# Nanobody variants against a putative acyl-CoA thioester hydrolase

The target is a putative acyl-CoA thioester hydrolase from the Terrabacteria group.

Target sequence: MKETRTVHLVRPGDCNHYGSLFGGTAMAWMDEAAFVAATRHARAKVVTVHADAMDFRHPVPQGSIVELVASVKAVGRSSMRLEVEMWVEPLEREERTLACRAGFVMVAVGADGRPVPNQ

Starting nanobody, numbered sequentially rather than by an antibody scheme: QVQLQESGGGLVQPGGSLRLSCAASGFTFSRNAMYWVRQAPEKGLEWVSTIIPFGGTIYYKDSVKGRFTVSRDNAKNTLYLQMNSLKPEDAAQYYCATRLPEGVDLTEYRGQGTQVTVSS

Folding the sequences together gives this model.
Amino acid sequence: MKETRTVHLVRPGDCNHYGSLFGGTAMAWMDEAAFVAATRHARAKVVTVHADAMDFRHPVPQGSIVELVASVKAVGRSSMRLEVEMWVEPLEREERTLACRAGFVMVAVGADGRPVPNQ
Amino acid sequence: QVQLQESGGGLVQPGGSLRLSCAASGFTFSRNAMYWVRQAPEKGLEWVSTIIPFGGTIYYKDSVKGRFTVSRDNAKNTLYLQMNSLKPEDAAQYYCATRLPEGVDLTEYRGQGTQVTVSS
């Protein structure tokens, strides 16, 4: 599978008092997308071991549709390098803008949390 | 430059407690998994526990589960290991560590360690 997509609606509970998506929530959504993509590749338990700096290019308003697009870019023995893009779309228009792109490193793990091959 | 500095080791009686600290710098602490390993005489490095970023799962070696607690303070770039009910088998040099990406591969960085001695 080349790409994994997850979709969220930005709800009041996801936002600060100015009506913009919390940065922490945005990071959690990007991590979720990386997790799903890595899981689909490895068919094993995976954990996040690293995330790049995440620069959110503009505030994401309440009511936006957020789509996370995750893809596996490189594969090691237990590790996988993922790229995740966050796309923001208003409800009123078919217009998408890229709000963030960041890399993640995911590792396939056994029941004890130690690395295993990601075959 | 990655730096990891462990502290808090010492001499304790069986059943005692110690709290280890690991001060980290030179990388973004909050976005990386951290782990504890230990080395006793005549043994290789032994994994103890791992804490992953973003409030993720904490993993423990079975023999320390229920006795050891890992925590992290991202604001202070510090990793902790609370060790309770210490046994002679826990005596070791304790290292904190992280693995940082070099492409898809991960390079391990480890501190100089802190000694934990358990004797009656």

Every structure and binding effect described here is a computational prediction, not a measurement.

1. The first mutant makes two CDR2 changes, P53H and Y59N, to the starting nanobody, which is the current lead. P53 rests on target strand residues T48 and V49, while Y59 lies against the target's V47, D112 and G113. The pair is predicted to leave the nanobody less able to bind, and is dropped. No reliable pose emerges. Losing either the compact proline or the broad aromatic face could loosen the fit, but their effects cannot be separated.

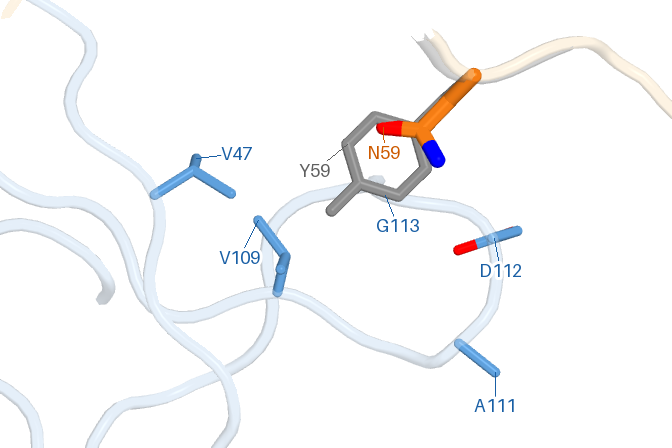
Y59N, with the mutant laid onto the earlier pose, shows the old side chain in gray, the new in orange and target residues including V47, D112 and G113 in blue. Here and below, any dashes link polar atoms that lie close in one sampled model; some don't hold up in repeat predictions, and the text doesn't count them.

2. F54A in CDR2 comes with V104I in CDR3. F54 touches the target's D31, T48 and A51; V104 lies along target residues A74 to G76 and makes a backbone hydrogen bond to S79. Swapping in the pair is expected to give a weaker binder than the current lead. The mutant cannot be placed on the target with confidence, so no contacts are available to explain the loss.

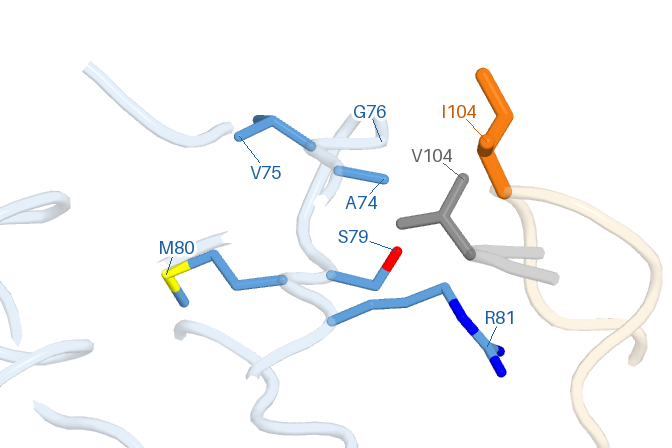
V104I is shown beside target residues A74 to G76 and S79 to R81.

3. L106F enlarges a CDR3 side chain that touches the target's V49. Given this change, the mutant is expected to roughly equal the current lead in binding, and leucine stays. The phenylalanine keeps that contact and also reaches target strand residues S79, V105 and V107. This largely nonpolar patch seems to have room for a ring, although covering more of it brings no evident benefit.

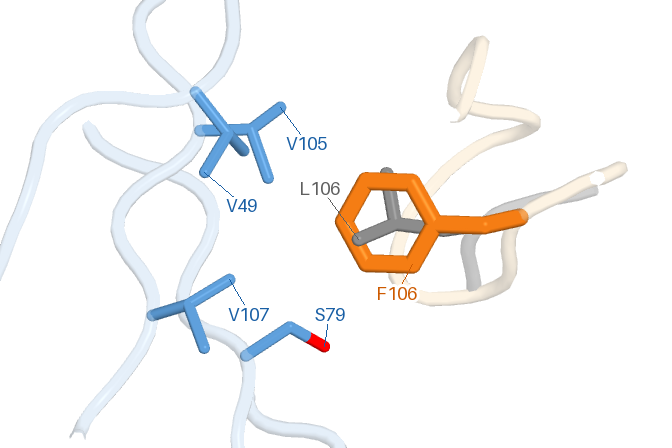
L106F is shown with target residues V49, S79, V105 and V107.

4. Y59V shortens the side chain lying on the target's V47, D112 and G113, and P101R replaces a CDR3 proline that sits against the target's H50 and V105. By the model's reckoning, this mutant is a weaker binder than the current lead. Its pose is uncertain. Valine may lack the reach of an aromatic ring, or a long, charged arginine may fit poorly where proline sits.

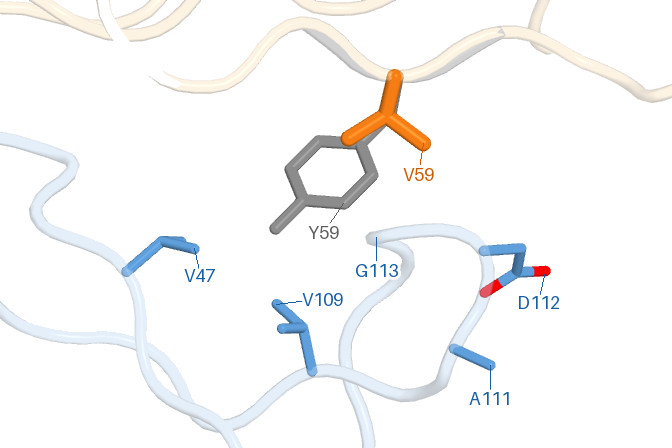
Y59V is laid onto the earlier pose near target residues V47, D112 and G113.

5. L106Y puts tyrosine in place of the CDR3 leucine that contacts the target's V49. In predicted binding, the mutant underperforms the current lead. It yields no dependable pose, but the comparison with L106F is informative because the two rings differ only by a hydroxyl. That polar group probably crowds the site or gives up water without finding a hydrogen-bond partner among the target's valines.

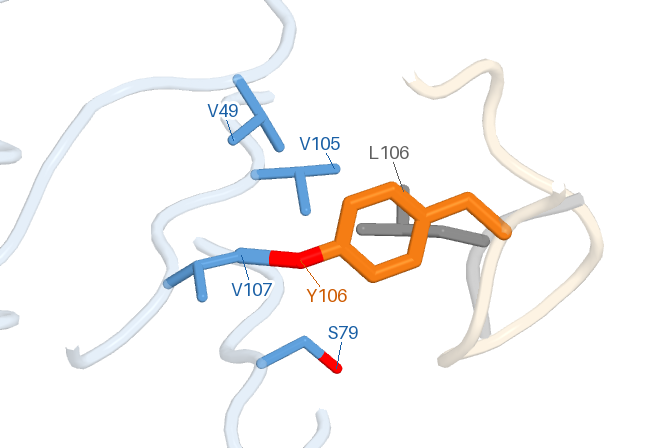
L106Y appears alongside target residues V49, S79, V105 and V107.

6. P53Q is paired with V104L. The proline contacts the target's T48 and V49, and the valine runs beside its A74 to G76. These changes are predicted to leave the nanobody less able to bind than the current lead. The new contacts are unresolved. This is another loss involving P53, which suggests that its small, rigid ring suits the target strand, though the leucine could also be responsible.

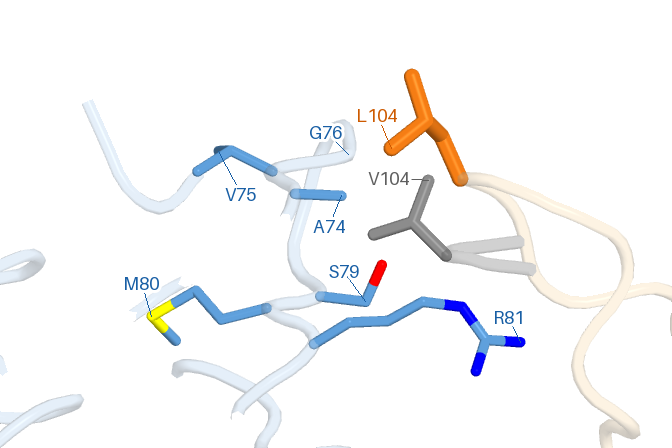
V104L is drawn with target residues A74 to G76 and S79 to R81.

7. Y59F removes the hydroxyl from the ring on the target's V47, D112 and G113, while P101A trims the residue against its H50 and V105. Swapping in both is expected to give about as good a binder as the current lead, and neither is kept. F59 touches the target's K45 and V47, and A101 retains only the target's V105. Set beside mutant 4, this suggests that an aromatic ring at 59 and a small residue at 101 are enough.

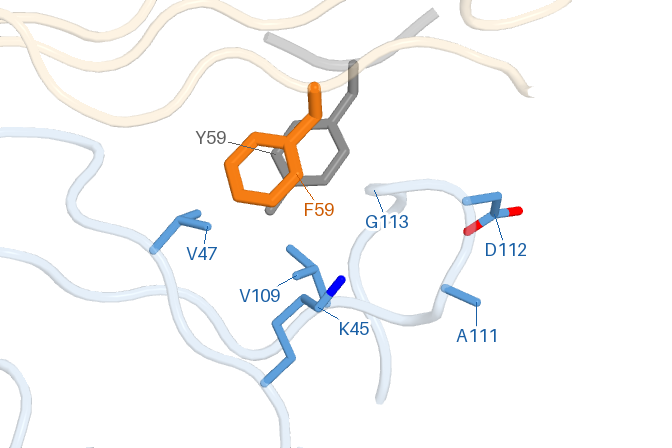
Y59F is shown among target residues including K45, V47, D112 and G113.

8. I52L in CDR2 is combined with L106F. I52 leans on the target's V47, and L106 on its V49. Given both changes, the mutant is expected to fall short of the current lead in binding. No trustworthy pose is found. Because L106F alone is about neutral, suspicion falls on I52L or on the combination; position 52 may prefer a side chain that branches next to the backbone.

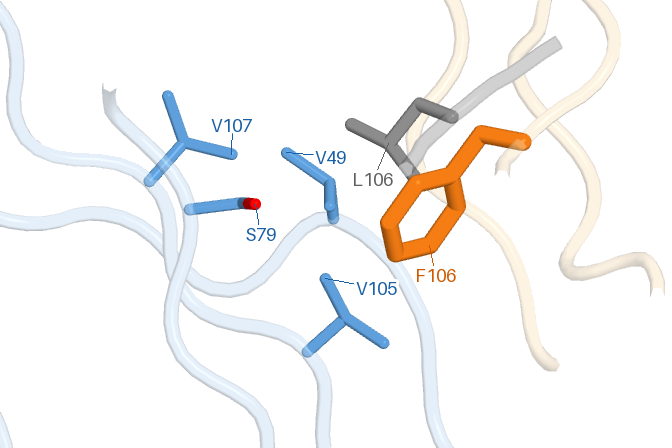
L106F is drawn near target residues V49, S79, V105 and V107.

9. N32F in CDR1 accompanies G103A in CDR3. N32 both touches and hydrogen-bonds to the target's H50, whereas G103 only grazes its R81. The model rates this mutant a weaker binder than the current lead. Its placement is unclear. Phenylalanine cannot supply asparagine's side-chain hydrogen bond, which is a plausible cost, and replacing glycine may also restrict the shape of CDR3.

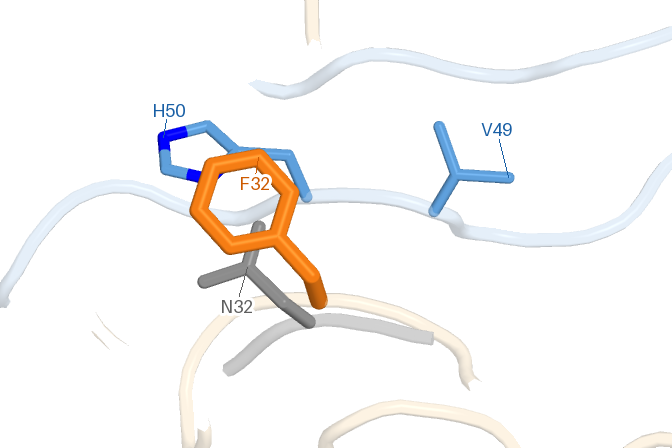
N32F is shown next to target residues V49 and H50.

10. A33Q in CDR1 and V104F both add bulk. A33 sits against the target's V49, with a hydrogen bond joining their backbones, and V104 contacts the target's A74 to G76 and S79. Against the current lead, this pair underperforms in predicted binding. The model settles on no clear pose. Backbone pairing needs a close approach that glutamine might obstruct, but the large ring at 104 is also a candidate.

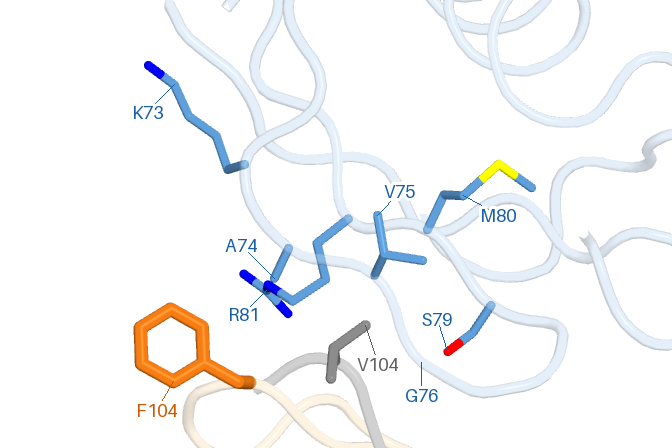
V104F appears with target residues K73 to G76 and S79 to R81.

11. R31L in CDR1 is paired with F54S. R31 lies along target residues A51 to A53 and hydrogen-bonds to the A51 backbone; F54 touches the target's D31, T48 and A51. The mutant is predicted to be about as able to bind as the current lead, and is not carried forward. L31 keeps the backbone pairing with target A51, adds a backbone hydrogen bond to H50, and touches H50 and A53. S54 has no lasting contact, while the binder's W47 and R99 pick up the target's G113 and P115, respectively. Position 31 appears to work mainly through its backbone, and the added contacts may offset the missing ring.

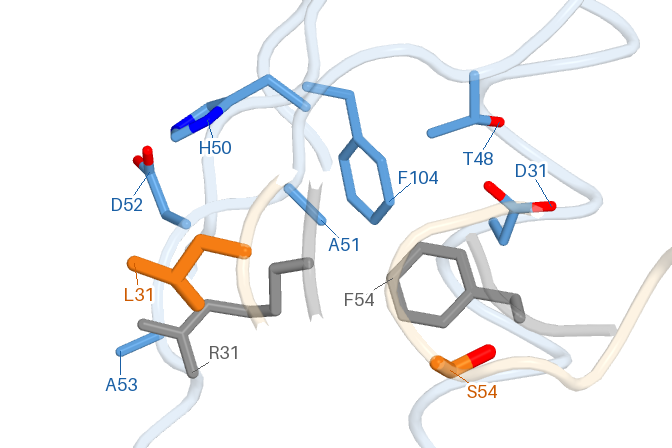
R31L and F54S are shown with target residues D31, T48, H50 to A53 and F104.

12. P53H returns, now with V104N. The proline rests on the target's T48 and V49, and the valine beside its A74 to G76. Swapping in these polar residues is expected to give a weaker binder than the current lead. No reliable contacts can be read. Each mutant lacking P53 fares worse, consistent with a preference for proline, although each also carries a second change.

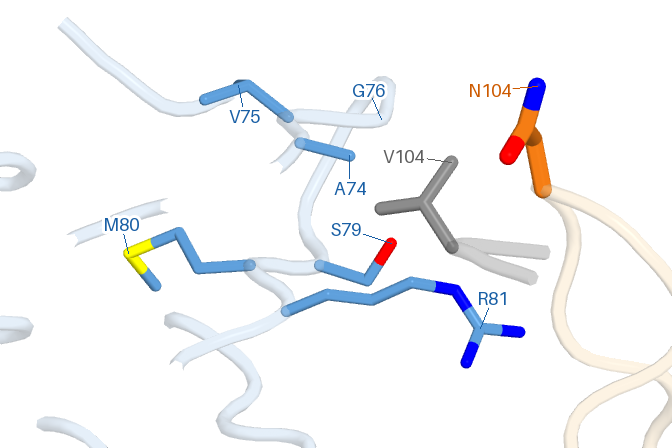
V104N is shown near target residues A74 to G76 and S79 to R81.

13. G56R in CDR2 and D105E in CDR3 alter two residues with no persistent target contact. Given these changes, the mutant is expected to surpass the current lead in binding by a wide margin, and it becomes the lead. Neither new side chain holds a contact either. Elsewhere, the binder's R31 trades one hydrogen bond to the target's A51 backbone for a backbone hydrogen bond to H50. In the framework, L45 gains a backbone hydrogen bond to target R114, and W47 reaches target G113. An indirect effect on loop shape or seating is possible, but the contacts do not explain so large a gain or show which change supplies it.

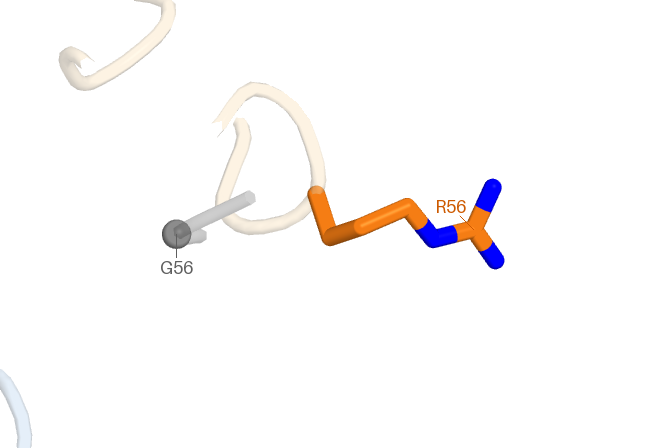
G56R is shown with the old binder laid onto the new pose and no target residue near enough to draw.

14. I52T and L106V shrink two side chains, which in the current lead touch the target's T48 and V107, respectively. By the model's reckoning, the mutant is a stronger binder, and both changes are carried forward. T52 only brushes target T48, and V106 keeps target V107. The binder's E105 now lies against target loop residue G76 and hydrogen-bonds to the R77 backbone, while its F54 loses contact with target F104. Smaller residues branched near the backbone may let the loops settle better, though neither change can be credited alone.

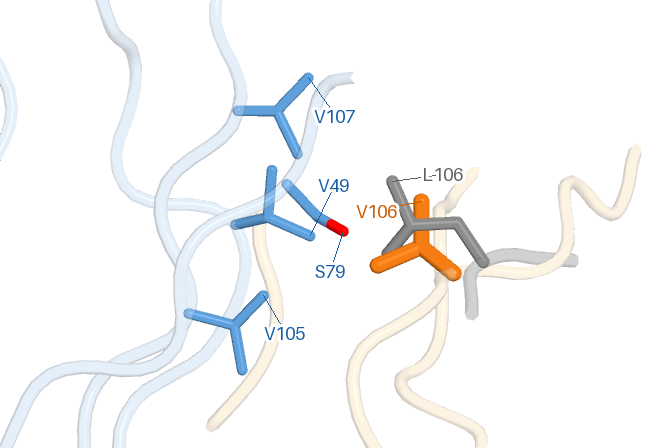
L106V is drawn with target residues V49, S79, V105 and V107.

15. R56L replaces the CDR2 arginine, which by now touches target helix residue A28. In predicted binding, the mutant outperforms the current lead and takes its place. L56 contacts both A28 and D31 on that helix. The binder's T52 and P53 gain contact with target T48 and V49, respectively, while its F54 leaves target A51 and M54. A compact nonpolar side chain probably fits the helix face better than a flexible charged one, even with the target's acidic D31 nearby.

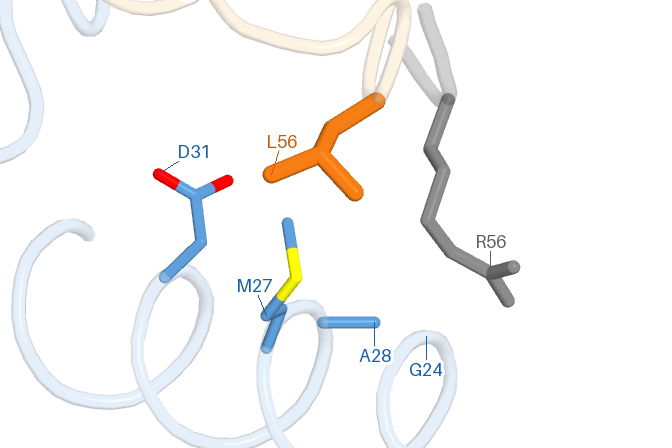
R56L is shown beside target residues G24, M27, A28 and D31.

16. L56Y and V104Y introduce two tyrosines. L56 sits on the target's A28 and D31, and V104 now contributes just its backbone hydrogen bond to target S79. The pair is predicted to leave the nanobody far less able to bind, so the current lead stands. Y56 touches the target's G24, M27 and A28 and hydrogen-bonds to the G24 backbone. Y104 keeps its bond and adds target A74, but the binder's P53 loses target V49. The rings may hold the binder away from that strand despite their added contacts; the share of each is unknown.

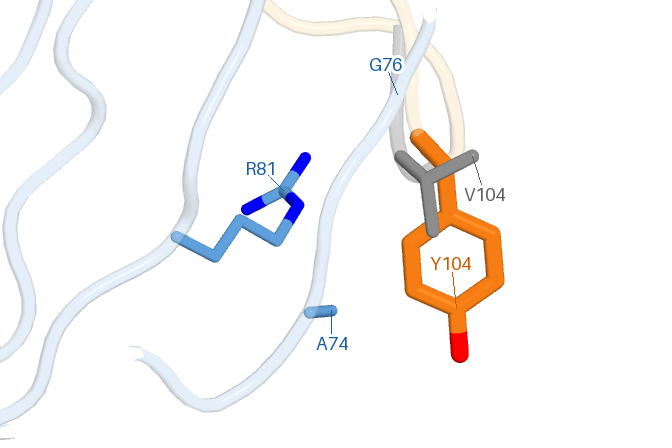
V104Y appears with target residues A74, G76 and R81.

17. A33L enlarges the CDR1 alanine that touches the target's V49 and pairs with its backbone. Swapping in leucine is expected to give a weaker binder than the current lead. L33 keeps the backbone bond and spreads across target V47, T48 and V49, and the binder's R31 gains contact with target A51. These contacts do not account for the loss. The likeliest reading, which also fits A33Q, is that extra bulk strains a closely paired site.

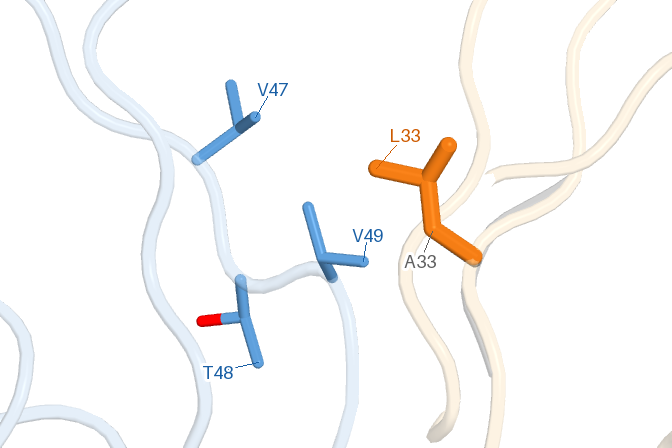
A33L is shown against target residues V47, T48 and V49.

18. N32F, now on its own, replaces the asparagine that touches and hydrogen-bonds to the target's H50. Given this change, the mutant is expected to fall short of the current lead in binding. F32 still touches that histidine, but the hydrogen bond is gone, as is the one from the binder's R31 backbone. The binder's T52 also loses target T48, while its V104 gains target G76. The histidine seems to need a polar partner, which agrees with mutant 9.

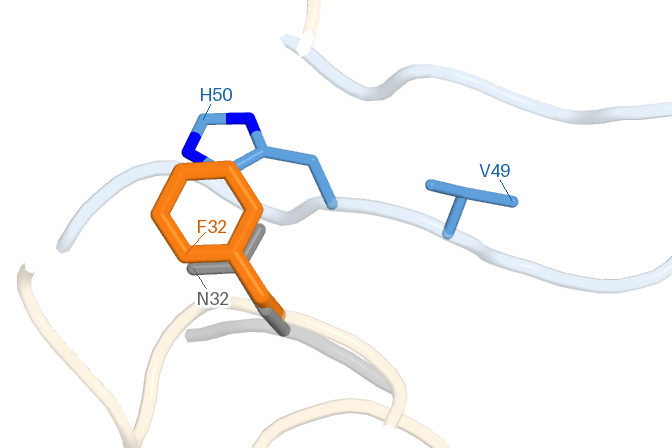
N32F is drawn with target residues V49 and H50.

19. V104I adds one carbon to the CDR3 residue that makes a backbone hydrogen bond to the target's S79. The model rates this mutant about as good a binder as the current lead, and valine stays. I104 keeps the bond and adds contact with the target's A74 and V75. The position apparently tolerates a slightly larger residue of similar shape without profiting from it.

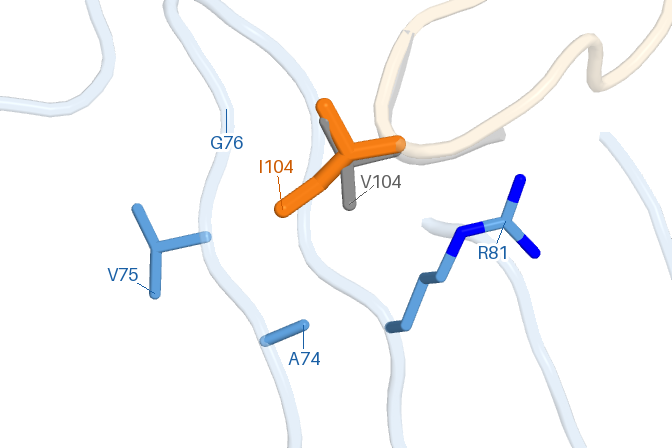
V104I is shown beside target residues A74, V75, G76 and R81.

The best design overall is mutant 15, which carries I52T, G56L, D105E and L106V relative to the start. It is predicted to bind far better than the starting nanobody, and its interface is modelled with confidence.

Final sequence: QVQLQESGGGLVQPGGSLRLSCAASGFTFSRNAMYWVRQAPEKGLEWVSTITPFGLTIYYKDSVKGRFTVSRDNAKNTLYLQMNSLKPEDAAQYYCATRLPEGVEVTEYRGQGTQVTVSS

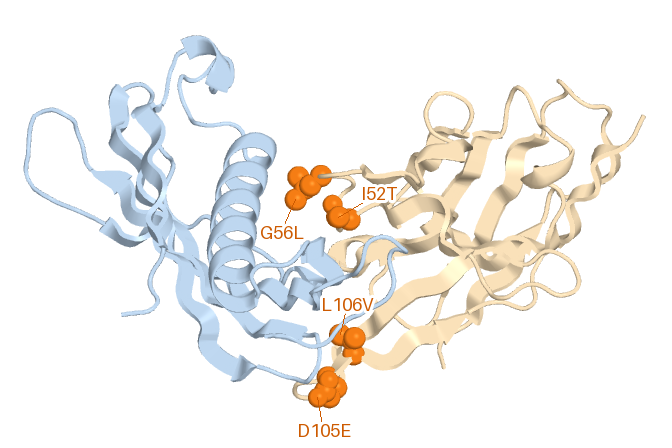
The whole final complex shows the target in pale blue and the binder in pale orange, with side chains that differ from the start as orange spheres.

The predictions favor a binder that lies close along the target strand from V47 to A51. Binder positions 31 and 33 pair with its backbone, with some side-chain freedom at 31 but a preference for alanine at 33. The binder's N32 supplies a hydrogen bond to target H50, and its T52 and P53 fit compactly against the same strand.

Around that core, the predictions favor leucine at binder position 56 against the target helix, an aromatic ring at 59 on target V47, and a small residue at 101 on target V105. Further along CDR3, they favor valine or isoleucine at 104, glutamate at 105 by the target's G76 and R77, and a nonpolar residue such as valine at 106. Framework residues L45 and W47 hold the target loop from D112 to R114. The evidence for binder positions 31, 52, 53, 59, 101 and 105 comes only from paired changes and is less firm.

The predictions argue against bulk at binder position 33, loss of the polar side chain at 32, tyrosine at 106 and, most strongly, tyrosines at 56 and 104 together. On this target they favor a close fit that preserves the hydrogen bonds over larger side chains that merely touch more residues.